Designing a minibinder for a bacterial NlpC/P60 protein

A serine in a target loop, with an arginine beside it, lies where several parts of the starting binder meet. The target is a bacterial NlpC/P60 domain-containing protein, and the binder has 83 residues. Every structure and binding effect here is a computed, presumably reasonable guess, and none is measured.

Target: MSKVKLDGYLNKHISEICGVGYNKNSDNHCAHFVSHVLGLNFGYTCGMMVHSSQSAGSIRVQEIFPKCKQVGSWDTLNDSLECGLVFITRASNVNIQDKTMLNVPRKHVGIFYGKDIKKVWHYSNSRNRVVSQSIEEFSYHYRAPDNALFWGSFPEGIRL

Starting binder: MISDGDRLLLAEALPNGDYLLYAVPEDEADSAEEVDLSLYPPEVVSEKLLSVDEHDNTYYRYGDRSFKVIELDGDVPSRVPFR

Folding the sequences together gives this model.
Amino acid sequence: MSKVKLDGYLNKHISEICGVGYNKNSDNHCAHFVSHVLGLNFGYTCGMMVHSSQSAGSIRVQEIFPKCKQVGSWDTLNDSLECGLVFITRASNVNIQDKTMLNVPRKHVGIFYGKDIKKVWHYSNSRNRVVSQSIEEFSYHYRAPDNALFWGSFPEGIRL
Amino acid sequence: MISDGDRLLLAEALPNGDYLLYAVPEDEADSAEEVDLSLYPPEVVSEKLLSVDEHDNTYYRYGDRSFKVIELDGDVPSRVPFR
């Protein structure tokens, strides 16, 4: 069950998730967590950061976004999509038509799940652990009003 | 106060796009959640002084030095509703 799997990560530090040792609290782990849960290993990975032959997970938000099968603004999300990726960043950072996201400050990604009410599991870099929040709570991840939420369906062949 | 490399910088995004930067002694900040920010008067800095490296890590530039920054999670009641 997808929710049971996601809840199994709650409160874990990234060192309990990543086996290659890319686990400093000062590094950004939001994409890192998502990639270990989903088995995403494209682009630059945590293994490359520590010079390990193990390739364990993608670590760049802007490299995950274009790999989604489809993307859109959160308000276009089809209610039938019960699970996927949710991104928060400035609206100007994202080109939905080209499926691109700029590598600039204020980018975060989590996994959403829910049939009627969706929640987001994500790694909080300031709390150094996996947390879950409502979509509304996640929409406040950055205080600035120019941020927006985007959804992405999982990359081809990927499921929770 | 932004000073030397013995400090961990915590950043809180402001509604206008600037940031509050808190400089916290590195040995007191295993987690931003554990820090009493009222003890560390922040500085307001332009987002133009922040940059992101190829690994999605955020840095504050001061002179020839760069300092890694951890962005704080926002508070629910302070947000404009998303679209």

Each step changes two binder residues in the current lead, initially the starting design. Changes are carried forward only where stated.

Step 1. What do Glu47→Trp and Asp73→Ser do? Result: The variant is predicted to bind more weakly. In the current lead, both loop residues form salt bridges, Glu47 with target Arg90 and Arg106, and Asp73 with target Arg127. No reliable pose emerges for the variant, plausibly because these arginines lose their acidic partners.

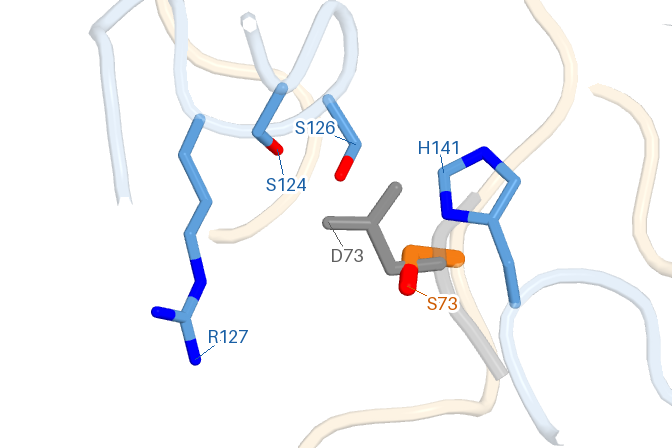
Asp73→Ser near target Ser124, Ser126, Arg127 and His141, with the old side chain gray, the new one orange and target residues blue. These views use one predicted model apiece and draw its polar contacts as dashes; the text counts only contacts that most of the models share.

Step 2. How do Glu54→Asp and Leu72→Phe fare? Result: Predicted binding is about the same. The shorter Asp54 keeps its backbone hydrogen bond to target Arg60 but stops packing against it. Phe72 rests on target Ser126, which leucine only grazed, while binder Glu12 loses its packing on target Arg143. These small differences may cancel.

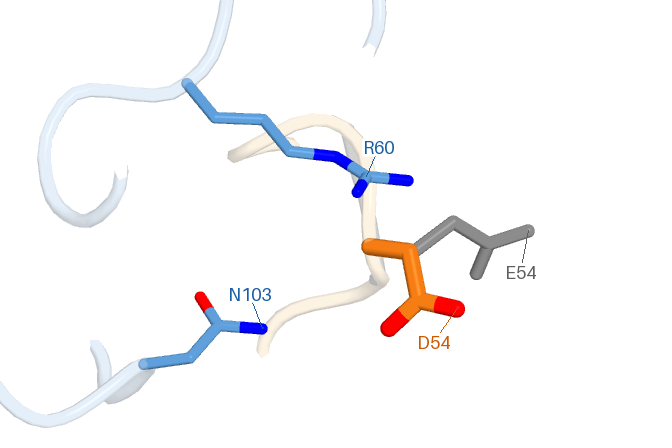
Glu54→Asp with target Arg60 and Asn103.

Step 3. What follows from Gly17→Tyr and Lys68→Glu? Result: This design underperforms in silico. Both positions lie in strands, where Gly17 brushes target Arg106 and Lys68 forms a salt bridge with target Asp27. The variant's placement is uncertain, but glutamate could repel Asp27, and tyrosine may not fit the glycine's space.

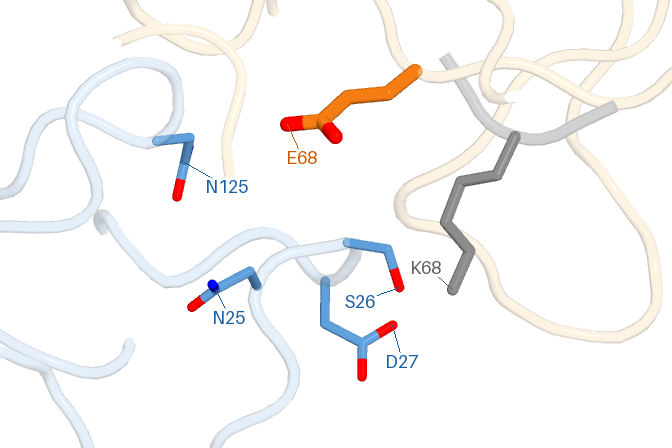
Lys68→Glu on the current lead's pose, near target Ser26 and Asp27.

Step 4. What if Glu54→Asp is paired with Ile70→Met? Result: The pair is computed to be roughly neutral. Asp54 again keeps only its backbone bond to target Arg60. Loop residue Ile70 packs against target Ser26, Asn125 and Ser126, whereas methionine touches that area lightly. New contacts, including binder Pro81 against target Arg127, may compensate.

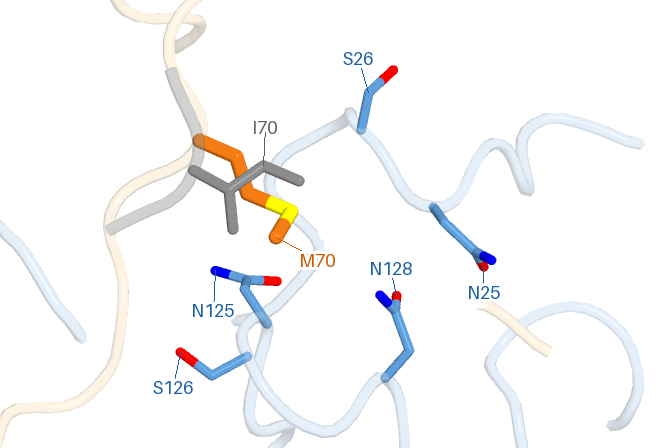
Ile70→Met among target Asn25, Ser26, Asn125, Ser126 and Asn128.

Step 5. What happens with Leu14→Val and Ile70→Trp? Result: A weaker binder is expected. Strand residue Leu14 has only marginal contact with target Ala144, while Ile70 sits between two target loops. Tryptophan may be too bulky there, though without a dependable pose this remains an inference.

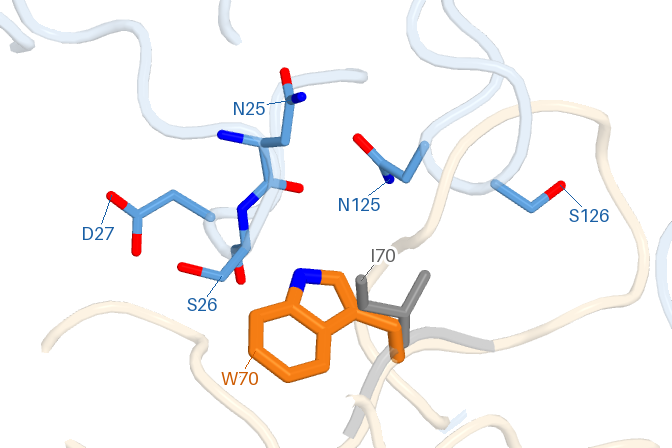
Ile70→Trp on the current lead's pose, near target Ser26, Asn125 and Ser126.

Step 6. How does the binder respond to Asp56→Lys and Leu72→Ala? Result: The combination is computed to be unfavorable. Strand residue Asp56 pairs with target Lys107, packs on target Arg60 and hydrogen-bonds to target Asn28 and Val61; Leu72 makes little contact. The variant cannot be placed confidently, perhaps because lysine brings positive charge into an already basic patch.

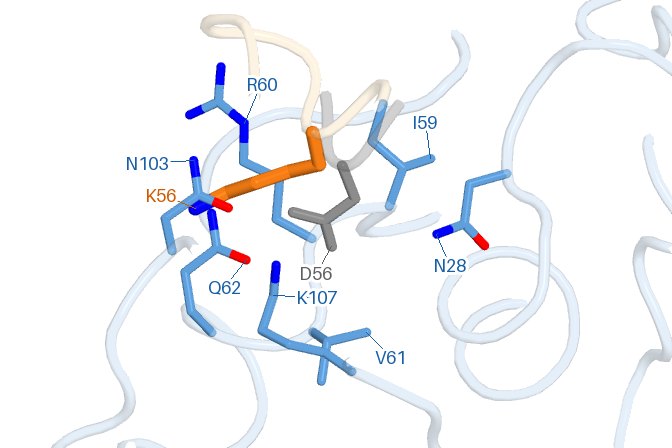
Asp56→Lys on the current lead's pose, near target Asn28, Arg60 and Lys107.

Step 7. What comes of Asp30→Pro and Glu34→Asp? Result: The design is predicted to bind much more tightly and becomes the current lead, carrying both changes forward. Position 30 switches its backbone hydrogen bond from target Asn128 to Asn25, while position 34 has no steady contact before or after. Binder Glu33 gains a backbone bond with target Ser126, and binder Ser31 and Pro77 now pack on target Asn128 and Tyr140, respectively. Proline may stiffen the loop in a useful shape, but neither change is tested alone.

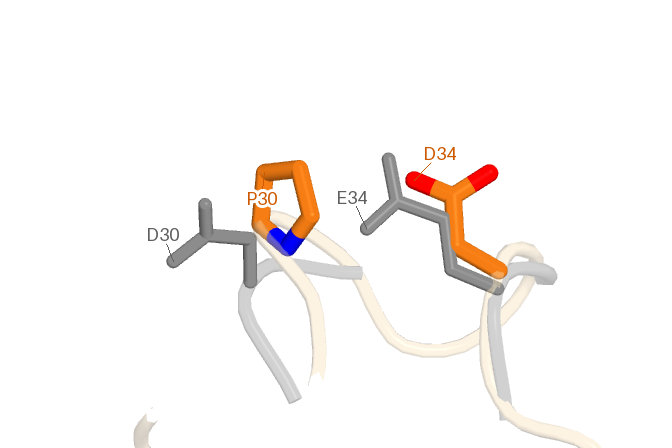
Asp30→Pro and Glu34→Asp, with no target residue close enough to draw.

Step 8. What is the effect of Asp56→Tyr and Lys68→Gln? Result: A much weaker binder is expected, with no trustworthy pose. Neutral side chains cannot preserve the salt bridges from Asp56 to target Lys107 and from Lys68 to target Asp27. Tyrosine may also crowd Asp56's hydrogen-bond network, which now includes target Gln62.

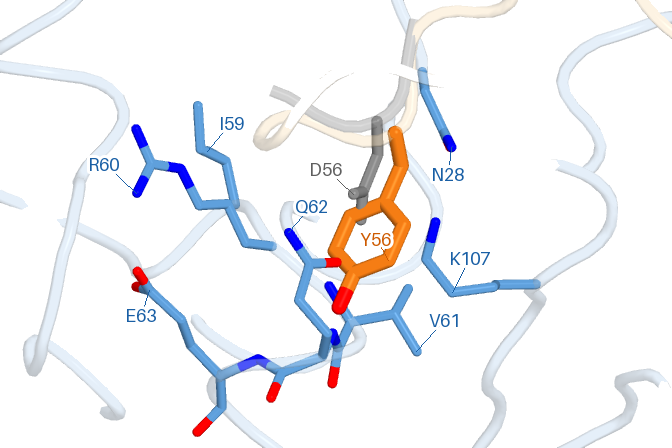
Asp56→Tyr on the current lead's pose, near target Arg60, Gln62 and Lys107.

Step 9. Where do Ile70→Pro and Pro77→Lys take the design? Result: It underperforms badly in silico. Pro70 still packs on target Ser26 but trades Ser126 for Asn125, and Lys77 loses proline's contact with target Tyr140. The binder shifts, and its Ala32 loses a backbone bond with target Ser126. Adding one proline and removing another may reshape this loop.

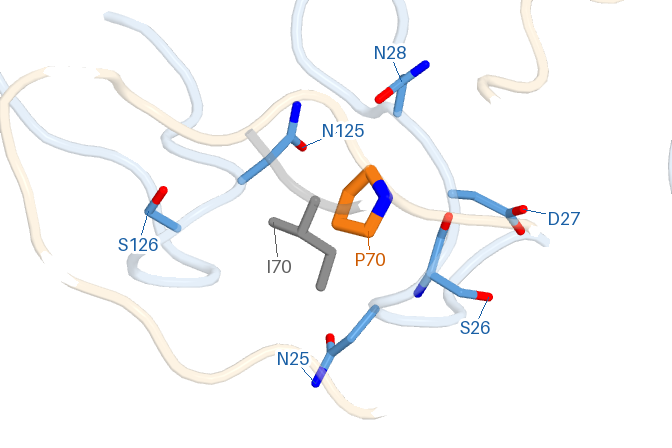
Ile70→Pro near target Ser26, Asn125 and Ser126.

Step 10. What about Glu54→Lys with Gly74→Asn? Result: Weaker binding is predicted. Loop residue Asn74 keeps glycine's backbone bond with target His141 and adds contacts with target Tyr140, Tyr142 and Arg143. Lys54 keeps its backbone bond to target Arg60 but no longer packs there, and binder His55 and Asp56 each lose a hydrogen bond. Positive charge near Arg60 may outweigh the gains.

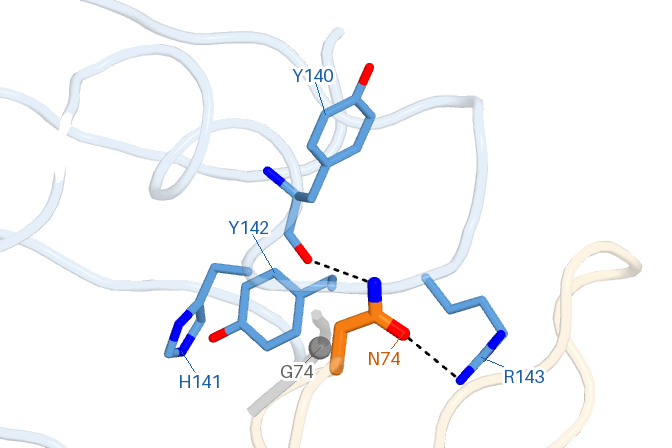
Gly74→Asn beside target Tyr140, His141, Tyr142 and Arg143.

Step 11. What do Ala32→Asn and Lys68→Leu bring? Result: They are computed to be strongly unfavorable, and the pose is unresolved. Loop residue Ala32 lies against target Ser126, bonded backbone to backbone, so a larger side chain may not fit. Leucine, meanwhile, cannot replace Lys68's salt bridge to target Asp27.

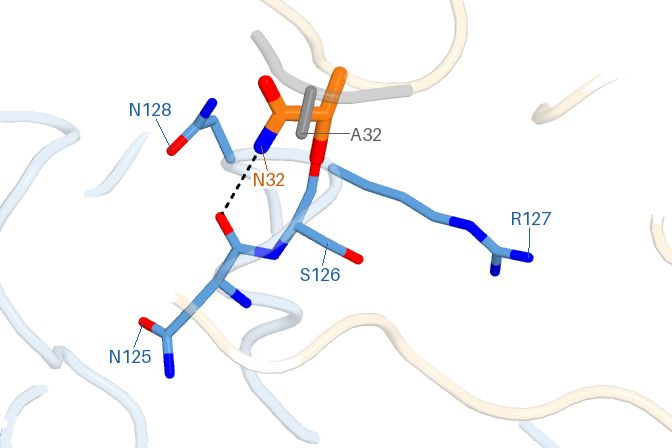
Ala32→Asn with target Asn125, Ser126, Arg127 and Asn128.

Step 12. How do Glu47→Asn and Glu71→Arg compare with the current lead? Result: The variant is predicted to bind far more weakly. Glu47 bridges target Arg90 and Arg106, and loop residue Glu71 lightly touches Arg106 too. No convincing pose is found; removing two acids and adding a base near these arginines is a plausible cause.

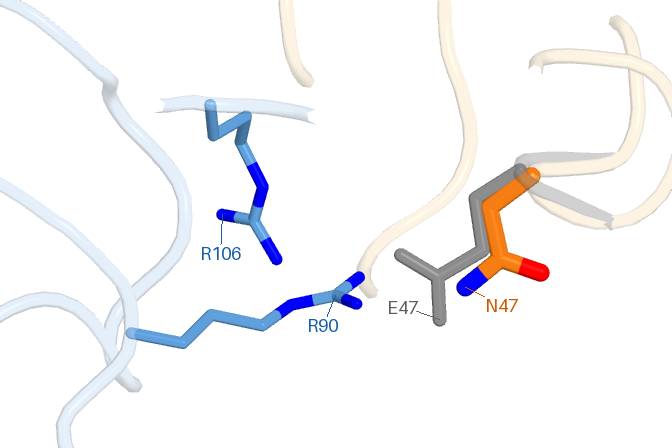
Glu47→Asn on the current lead's pose, with target Arg90 and Arg106.

Step 13. What happens with Ala13→Leu and Asp75→Glu? Result: This design outperforms the current lead by a wide margin in silico and replaces it, with both changes retained. Strand residue Ala13 only skims target Arg143 and Ala144, whereas leucine packs against target Arg106, Tyr142 and Ala144, probably filling spare room. In the loop, Glu75 gives up aspartate's salt bridge with target Arg127 and lightly touches target Tyr140 and Arg143. Binder Ser31 gains a hydrogen bond to the backbone of target Ser126.

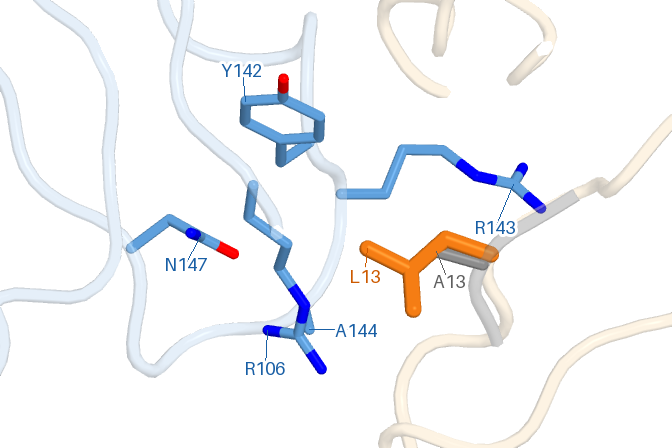
Ala13→Leu near target Arg106, Tyr142, Arg143 and Ala144.

Step 14. What follows from Glu33→Ala and Asp73→Glu? Result: The variant is expected to be a far weaker binder. Loop residue Ala33 keeps the backbone bond with target Ser126 but loses the salt bridge to target Arg129. Glu73 still pairs with target Arg127 and bonds to target Ser124, yet loses aspartate's hydrogen bonds to Ser126. Either loss could matter.

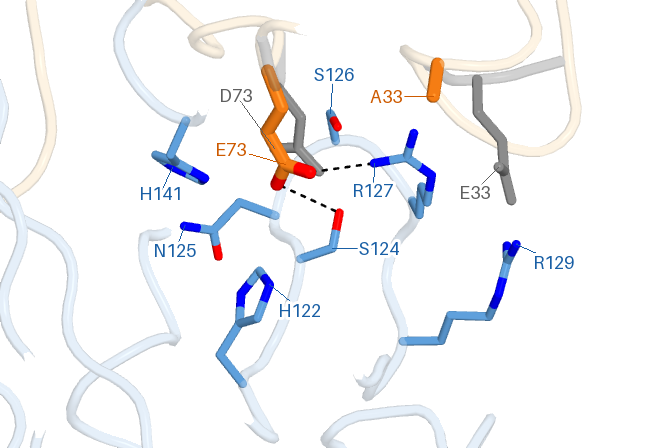
Asp73→Glu and Glu33→Ala near target Ser124, Ser126, Arg127 and Arg129.

Step 15. What if Asp73→Glu accompanies Ser51→Thr? Result: Predicted binding is much weaker. Strand position 51 just brushes target Pro105 with either side chain. Glu73 keeps side-chain bonds to target Ser124, Ser126 and Arg127, but both it and binder Glu33 lose their backbone bonds to Ser126. Steps 14 and 15 suggest that glutamate is too long here, although neither isolates it.

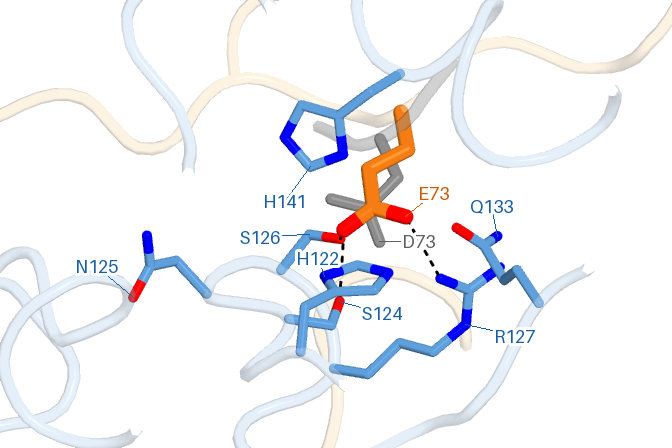
Asp73→Glu with target Ser124, Ser126, Arg127 and His141.

Step 16. What do Leu8→Ile and Glu75→Asp do? Result: Together they are computed to be unfavorable. Strand position 8 has no steady target contact either way, and Asp75 restores the salt bridge to target Arg127. The contacts do not explain the decline, but regaining a salt bridge evidently does not guarantee a better prediction.

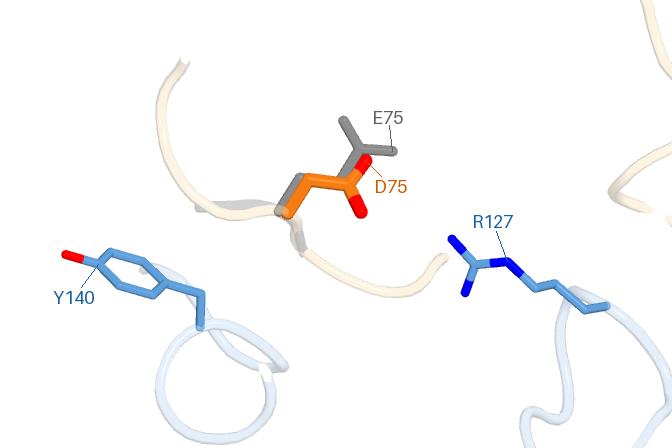
Glu75→Asp with target Arg127 and Tyr140.

The best design overall comes from step 13 and carries Ala13→Leu, Asp30→Pro, Glu34→Asp and Asp75→Glu. It is predicted to bind far more tightly than the start, with a confidently modelled interface.

Final binder: MISDGDRLLLAELLPNGDYLLYAVPEDEAPSAEDVDLSLYPPEVVSEKLLSVDEHDNTYYRYGDRSFKVIELDGEVPSRVPFR

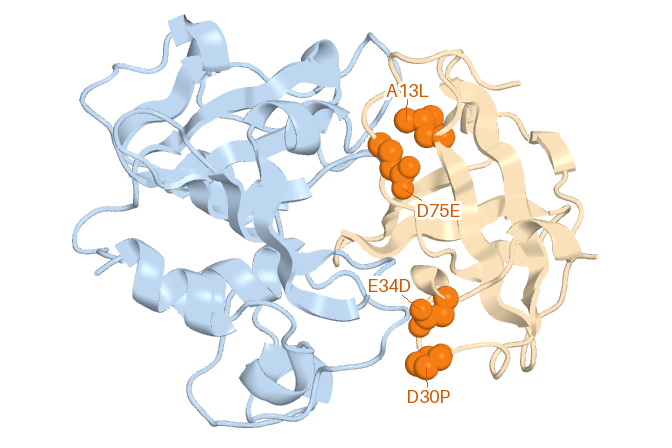
The final complex, with the target pale blue, the binder pale orange and side chains that differ from the start as orange spheres.

What does this target want? The predictions favor acids facing its basic residues: binder Glu47 at target Arg90 and Arg106, Asp56 at target Lys107, Glu33 at target Arg129, and the short Asp73 at target Ser124, Ser126 and Arg127. Target Asp27 suits a positive partner, binder Lys68. Around target Ser126, the favored designs preserve backbone hydrogen bonds, with a small Ala32 and a loop containing Pro30 and Asp34. They also place hydrophobic Leu13 against target Tyr142, a medium-sized Ile70 against target Ser26, and Pro77 against target Tyr140, while keeping Glu75.

Because changes come in pairs, individual preferences remain inferences. The predictions argue against removing or reversing the charges at binder positions 47, 56 and 68, lengthening Asp73, placing tryptophan or proline at 70, and adding positive charge near the target's arginines.